A binder for this site on the RCK N-terminal domain of TrkA, the Trk system potassium uptake protein of Azorhizobium caulinodans, must satisfy several kinds of chemistry at once. The target's strands present backbone groups that need hydrogen-bond partners, its strands and helices carry aliphatic side chains that are best kept from water, and charged residues lie close to both. The binder considered here is a 92-residue minibinder. All structures and binding effects described are computational estimates that only experiment could confirm.

Target sequence: AKRIIIGGGGNIGLYVAQELEKRNAAARIKVVESNRERAQAIAEGLSRSVVLHGDSLAREILDEAGVADSDTMIALTNDDRVNILSCLLAKQLGAQRILALVNEQGYAGFAHGLGIDAYV

Starting design: NPFFVKIILDPEGLTDQIEIYGAVDPYAFRIARLIAMAVTRNAIRRRGPRLTEREEREEIERIVRGINVRVNINGEVRDMTFAEFEEEIERQ

In silico complex, binder last:
Amino acid sequence: AKRIIIGGGGNIGLYVAQELEKRNAAARIKVVESNRERAQAIAEGLSRSVVLHGDSLAREILDEAGVADSDTMIALTNDDRVNILSCLLAKQLGAQRILALVNEQGYAGFAHGLGIDAYV
Amino acid sequence: NPFFVKIILDPEGLTDQIEIYGAVDPYAFRIARLIAMAVTRNAIRRRGPRLTEREEREEIERIVRGINVRVNINGEVRDMTFAEFEEEIERQ
């Protein structure tokens, strides 16, 4: 079974979580959302996924989400820096795969800072 | 092998451009596609036309299939659409 952690429960994160629930019945999905009201609201839109209220950059929250045993960490907040940094932290903590949404405005510097260049 | 998938939005908000960096495998590709669908849906809703659920799904699929995706495979950079990637994966 795939264990998937999604950072960010905004429109994008919720949509991806819902689609994963529909397409993979065995997937174990946890969504980390920093805004308490939004965390409560998106839990109503998910059938099987667990929603954790917390900061994706907080090690204790990623530990609670079980990132060390996760197959994939997907970062989908509206803040590119949070997405990149939370994925790097998740990888350090043991996530097998990281995927981060990077809104275009700062992409050149972010890719270089991650050690993944656009052309390597 | 660390993989990073970077998805870059078109700043004009009309057509999204997606660049994926890192090794491409079918699982990462499917997740990247879902993210692209979510981003496209968000852009469509910001622009304001009222669509049925079916119309919205069809429009998202149409747009996403044509998005140019840049991928880096072992240092070799390729440009293709999601539709072209789907065809390549299905042949394997």

In the starting model, the binder's first strand pairs with the backbone of target A100 and V102, while its first helix lies across target I12, Y15, L20, I74 and L99. Each round alters the working design, meaning the best-ranked sequence so far, and is judged against it.

In round 1, I35->V + A38->G is predicted to make binding stronger. Both changes shrink side chains on the binder's first helix. I35 rests on target I74 and L76, whereas V35 meets L76 and L99, and G38 only grazes the target's I12 and Y15, against which alanine packs. Binder V39 now reaches target I12, so less bulk may let the helix settle differently. Neither change can be credited alone, and both are carried forward.

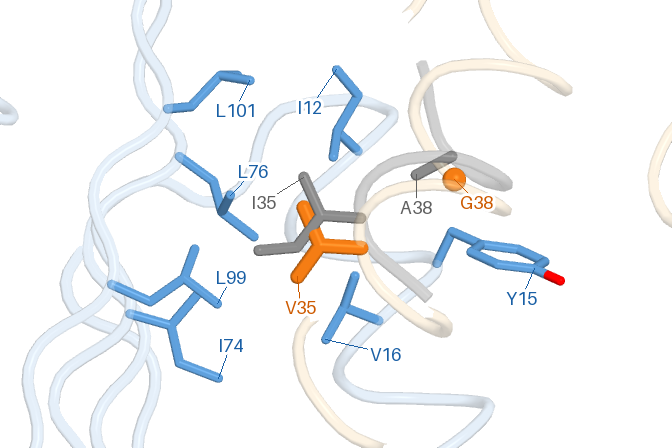
I35->V + A38->G near target I12, Y15, I74, L76 and L99, with old side chains in gray, new ones in orange and target residues in blue. Throughout, dashed lines are the polar contacts of just the one model drawn; a bond that most other predictions lack is treated as absent in the text.

In round 2, I7->F + I8->P, in the binder's first strand, disfavors binding in the model and is set aside. F7 still touches target L101 and adds V120, but the backbone hydrogen bonds from position 7 to target A100 and V102 disappear. P8 loses the isoleucine's contacts with target Q105 and A108, and the binder shifts. Proline lacks an amide hydrogen and restricts the backbone, so it plausibly disturbs strand pairing, although this round cannot separate the two changes.

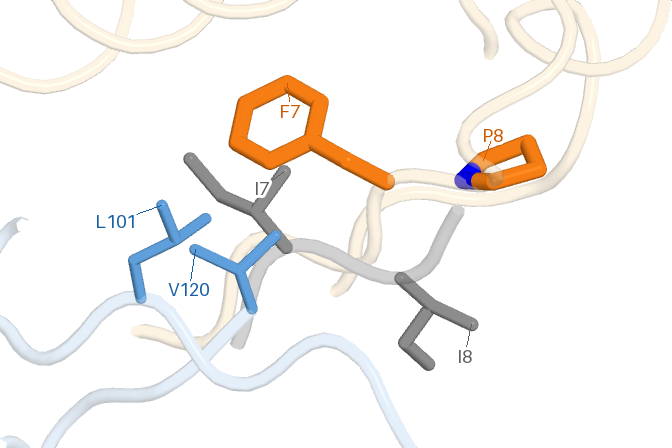
I7->F + I8->P with target L101 and V120, the old binder superposed on the new pose.

Round 3 tests A32->I, and its computed binding places it above the working design. This position on the binder's helix only brushes target L99 with either side chain. Nearby, binder V35 exchanges target L76 for V16, while binder Y27 and M37 lose contact with target R97 and Y15, respectively. The larger residue may adjust how the helix sits, but its own contacts do not explain the gain. The change is kept.

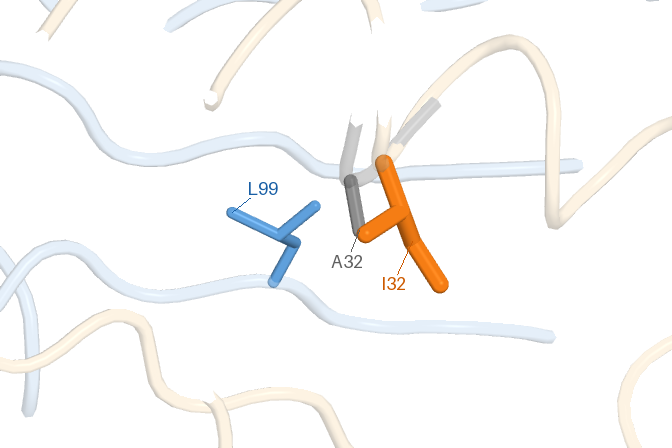
A32->I beside target L99.

In round 4, Y27->E leaves predicted binding about the same. The tyrosine, early in the binder's helix, lies against target K2 and D71. Glutamate stays against K2 and forms a salt bridge with it. An exposed ion pair may be worth about as much as the aromatic packing it replaces, since both charges must shed some water. The working design retains Y27.

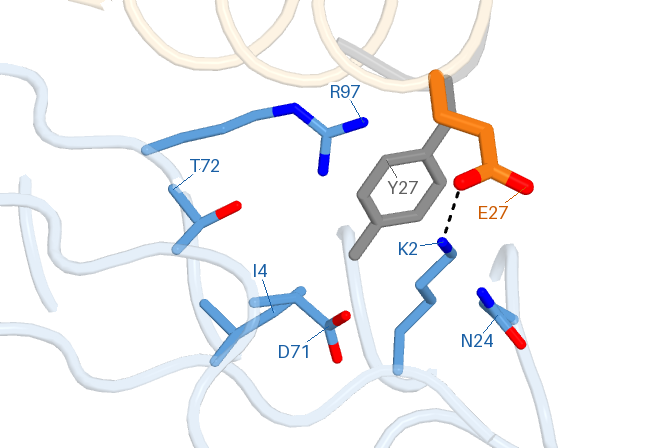
Y27->E among target residues including K2, D71 and R97.

In round 5, I7->Y, in the binder's first strand, has a neutral influence on modelled binding and is not adopted. Like isoleucine, tyrosine lies against target L99 and L101 and keeps the backbone hydrogen bonds to A100 and V102. The position appears to have room for a ring without drawing any benefit from it.

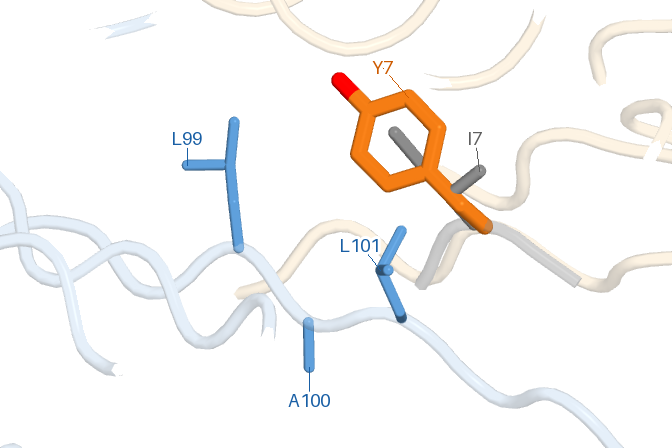
I7->Y with target L99, A100 and L101.

Round 6 tries I7->F alone, which the prediction places level with the working design, so I7 stays. Phenylalanine preserves both the packing against target L99 and L101 and the backbone pairing with A100 and V102. Its tolerance here points to proline as the likelier cause of the loss in round 2, although the working design has since acquired I32.

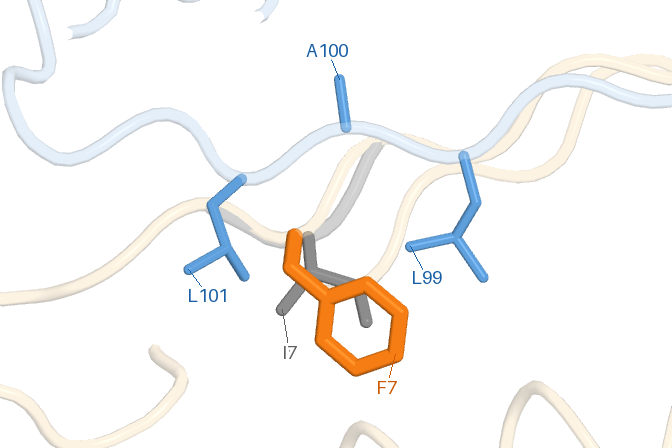
I7->F with target L99, A100 and L101.

In round 7, F4->T + G38->A is expected to make binding slightly stronger. On the binder's strand, F4 contacts target I98 and V120, whereas T4 sits against I116 and D117 and hydrogen-bonds to the backbone of I116. Threonine suits a strand, and its hydroxyl can satisfy an exposed backbone group. On the helix, the restored A38 methyl group meets target Y15, which glycine hardly reaches. Binder F3 also gains a backbone hydrogen bond with target Q96, though the salt bridge between binder D25 and target R97 is lost. The small gain belongs to the pair, and both changes are kept.

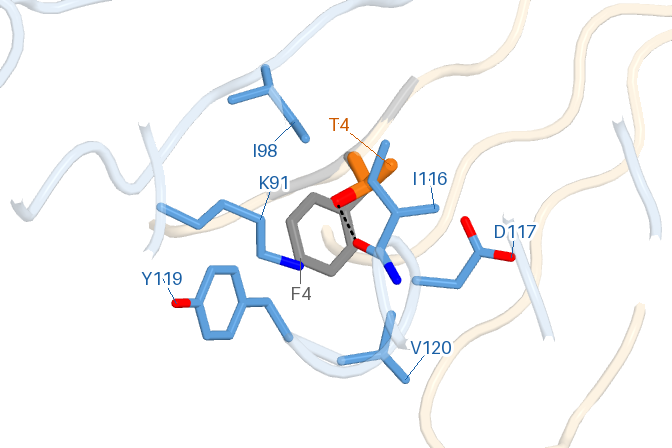
F4->T among target residues including I98, I116, D117 and V120.

In round 8, L34->I, on the binder's helix, is neutral for predicted binding. Both isomers contact target V16, E19 and L20, and isoleucine also reaches R23. Meanwhile, binder T4 trades target I116 and D117 for L114. Either aliphatic shape seems able to cover this face of the target helix, and L34 remains.

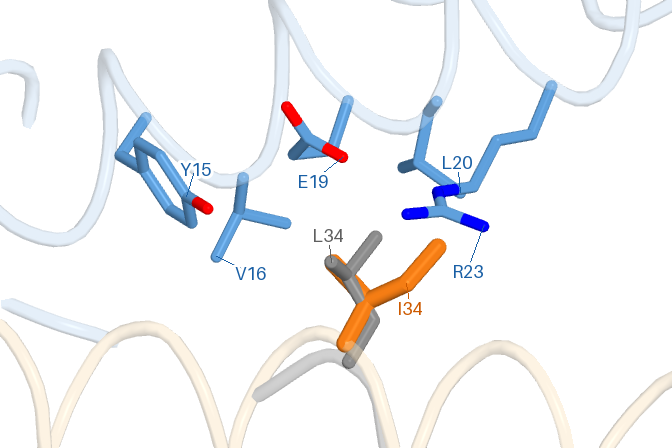
L34->I facing target Y15, V16, E19, L20 and R23.

Round 9 introduces I8->V + G22->M, whose computed binding falls far below that of the working design. On the binder's strand, V8 holds none of the contacts that I8 makes with target V102, Q105 and A108. Loop residue G22 scarcely meets target V120, but M22 lies against R97, D117 and A118 and pairs with the D117 backbone. The binder moves, and its first three residues lose contacts with target Q96 and R97. The methionine's new interactions may come at the expense of the original arrangement, but its effect is not isolated. Neither change is kept.

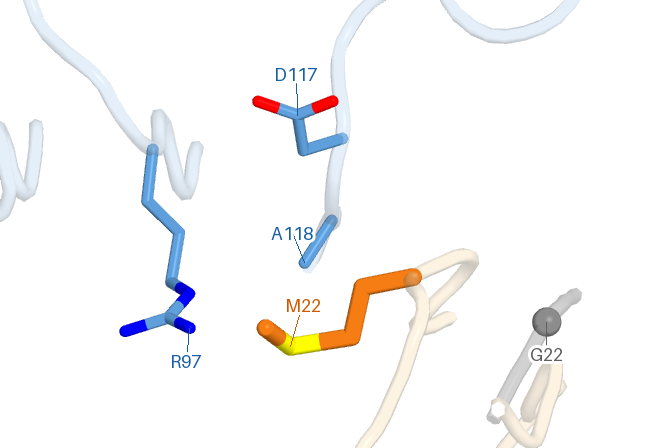
G22->M with target R97, D117 and A118, the old binder superposed on the new pose.

In round 10, K6->L + R30->E makes predicted binding weaker and is discarded. Binder K6, in the first strand, packs against target V102, hydrogen-bonds to the A108 backbone and forms a salt bridge with D117. Leucine can make neither polar interaction and instead touches target I116. On the binder's helix, R30 has no lasting target contact, and E30 only skims target R23. Loss of the lysine's interactions is a plausible cause, though the charge reversal may also contribute.

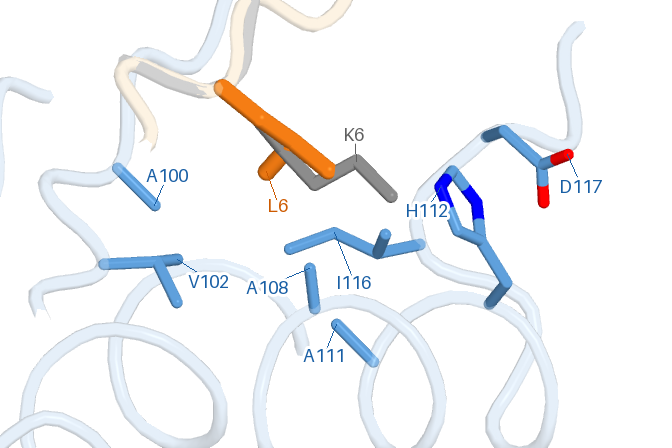
K6->L among target residues including V102, A108, I116 and D117.

In round 11, F3->Q + G22->M strongly disfavors modelled binding and is also discarded. Binder F3 pairs with the backbone of target Q96 and I98 and rests against R97, whereas Q3 makes no stable contact. M22 again pairs with target D117, here also touching R97 and L99, and the binder again shifts. The resemblance to round 9 suggests that a large residue in this loop competes with the start of the first strand for the region around target R97, although neither round tests methionine alone.

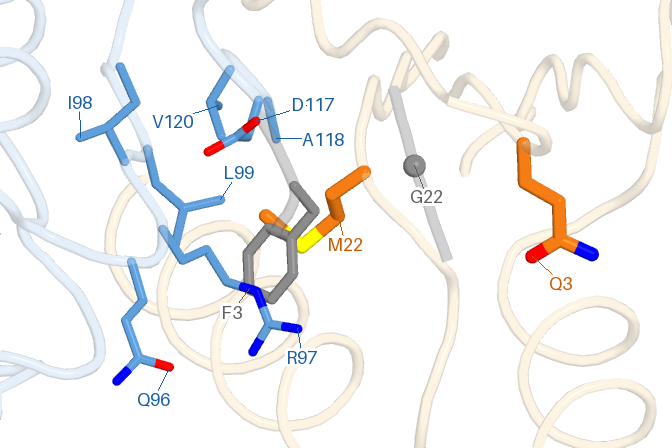
F3->Q + G22->M near target Q96, R97, I98, L99 and D117.

Round 12 tests Y21->D, which ranks level with the working design in predicted binding. The tyrosine, on the binder's second strand, lies against target D117 and V120. Aspartate gives up that packing and brings a negative charge close to D117, which would ordinarily be unfavorable. Binder T4 and K6 find new contacts with target L114 and A111, respectively, but these do not clearly explain the tolerance. Y21 is retained.

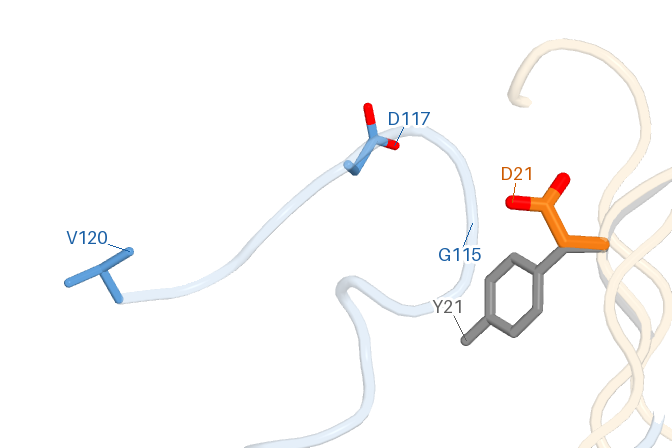
Y21->D near target G115, D117 and V120.

In round 13, V39->L + N74->M makes no appreciable difference to expected binding. On the binder's helix, L39 keeps the valine's contact with target I12 and extends to L101. In a binder loop, N74 barely reaches target V120, while M74 forms a backbone hydrogen bond to Y119. Losses elsewhere may offset these additions, since binder I7 leaves target L101 and binder K6 loses its bond to target A108. Neither change is adopted.

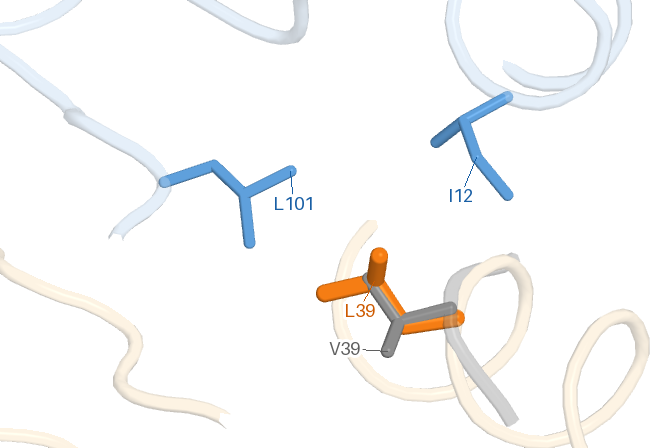
V39->L with target I12 and L101.

In round 14, Y21->V + R41->F is predicted to disfavor binding and is set aside. On the binder's second strand, V21 keeps contact with target D117 but not V120, and on the helix F41 rests on target Y15 just as arginine does. Binder T4 loses its hydrogen bond to target I116, and binder K6 its salt bridge with target D117. These indirect losses might contribute, but the T4 bond also vanishes in neutral rounds, so the cause remains uncertain.

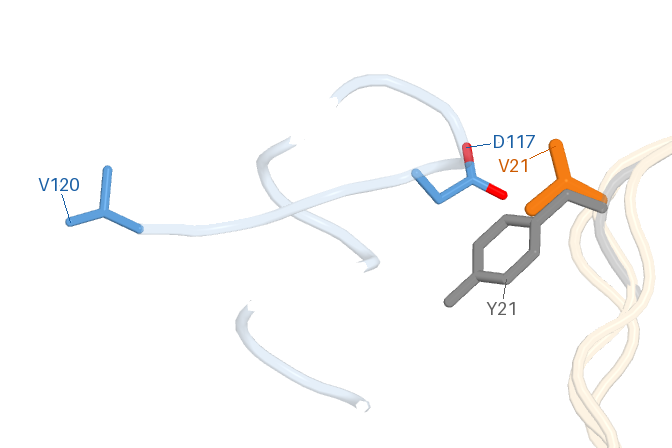
Y21->V beside target D117 and V120.

Round 15 tries K6->W, and the calculation places its binding level with that of the working design. The binder lysine's contacts with target V102, A108 and D117 give way to tryptophan packing against A100, Y107 and F110. The broad indole ring may bury enough surface to repay the lost polar interactions, as the smaller leucine of round 10 perhaps cannot. The salt bridge thus appears replaceable, but K6 stays.

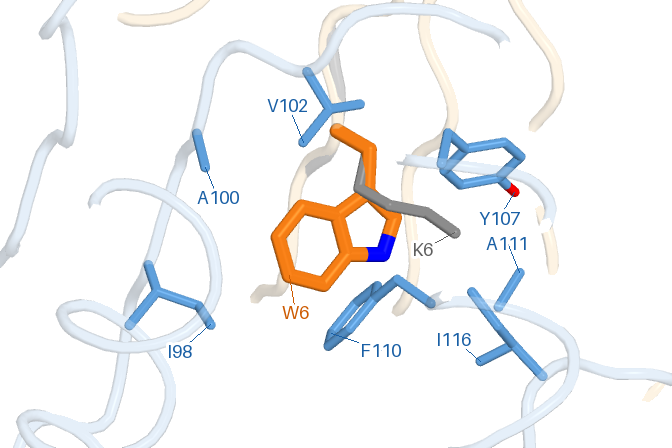
K6->W among target residues including A100, V102, Y107 and F110.

The best design overall is the one established in round 7. It differs from the start by F4->T + A32->I + I35->V, position 38 having returned to alanine. Its predicted binding is far better than that of the starting design, and its interface is modelled with confidence.

Final design: NPFTVKIILDPEGLTDQIEIYGAVDPYAFRIIRLVAMAVTRNAIRRRGPRLTEREEREEIERIVRGINVRVNINGEVRDMTFAEFEEEIERQ

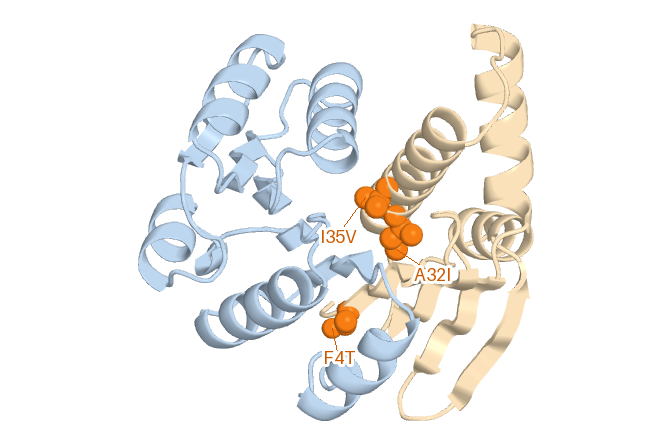
The final complex, with the target in pale blue, the binder in pale orange and the side chains that differ from the start as orange spheres.

The predictions favor a binder whose first strand pairs with the target backbone from Q96 to V102, through binder positions 3, 5, 7 and 9. Hydrophobic side chains at binder positions 5, 7 and 9 cover target L99 and L101, with isoleucine, phenylalanine and tyrosine about equivalent at 7. The favored strand also carries F3 against target R97, T4 beside target I116, and I8 against target V102, Q105 and A108. Binder position 6 accepts either lysine with its polar contacts or tryptophan with its broad packing.

On the binder's helix, the predictions favor aliphatic residues facing target I12, Y15, V16, L20 and L99: leucine or isoleucine at 34, valine at 35 together with a small residue at 38, and valine or probably leucine at 39. Isoleucine is preferred to alanine at 32 despite little direct contact, while acidic residues at 21 and 27 bring no advantage. The changes to avoid, each seen only in combination, are chiefly those that accompany a displaced binder: proline or valine at 8, glutamine at 3 and, above all, methionine in place of the loop glycine at 22. The pairs K6->L + R30->E and Y21->V + R41->F are also disfavored.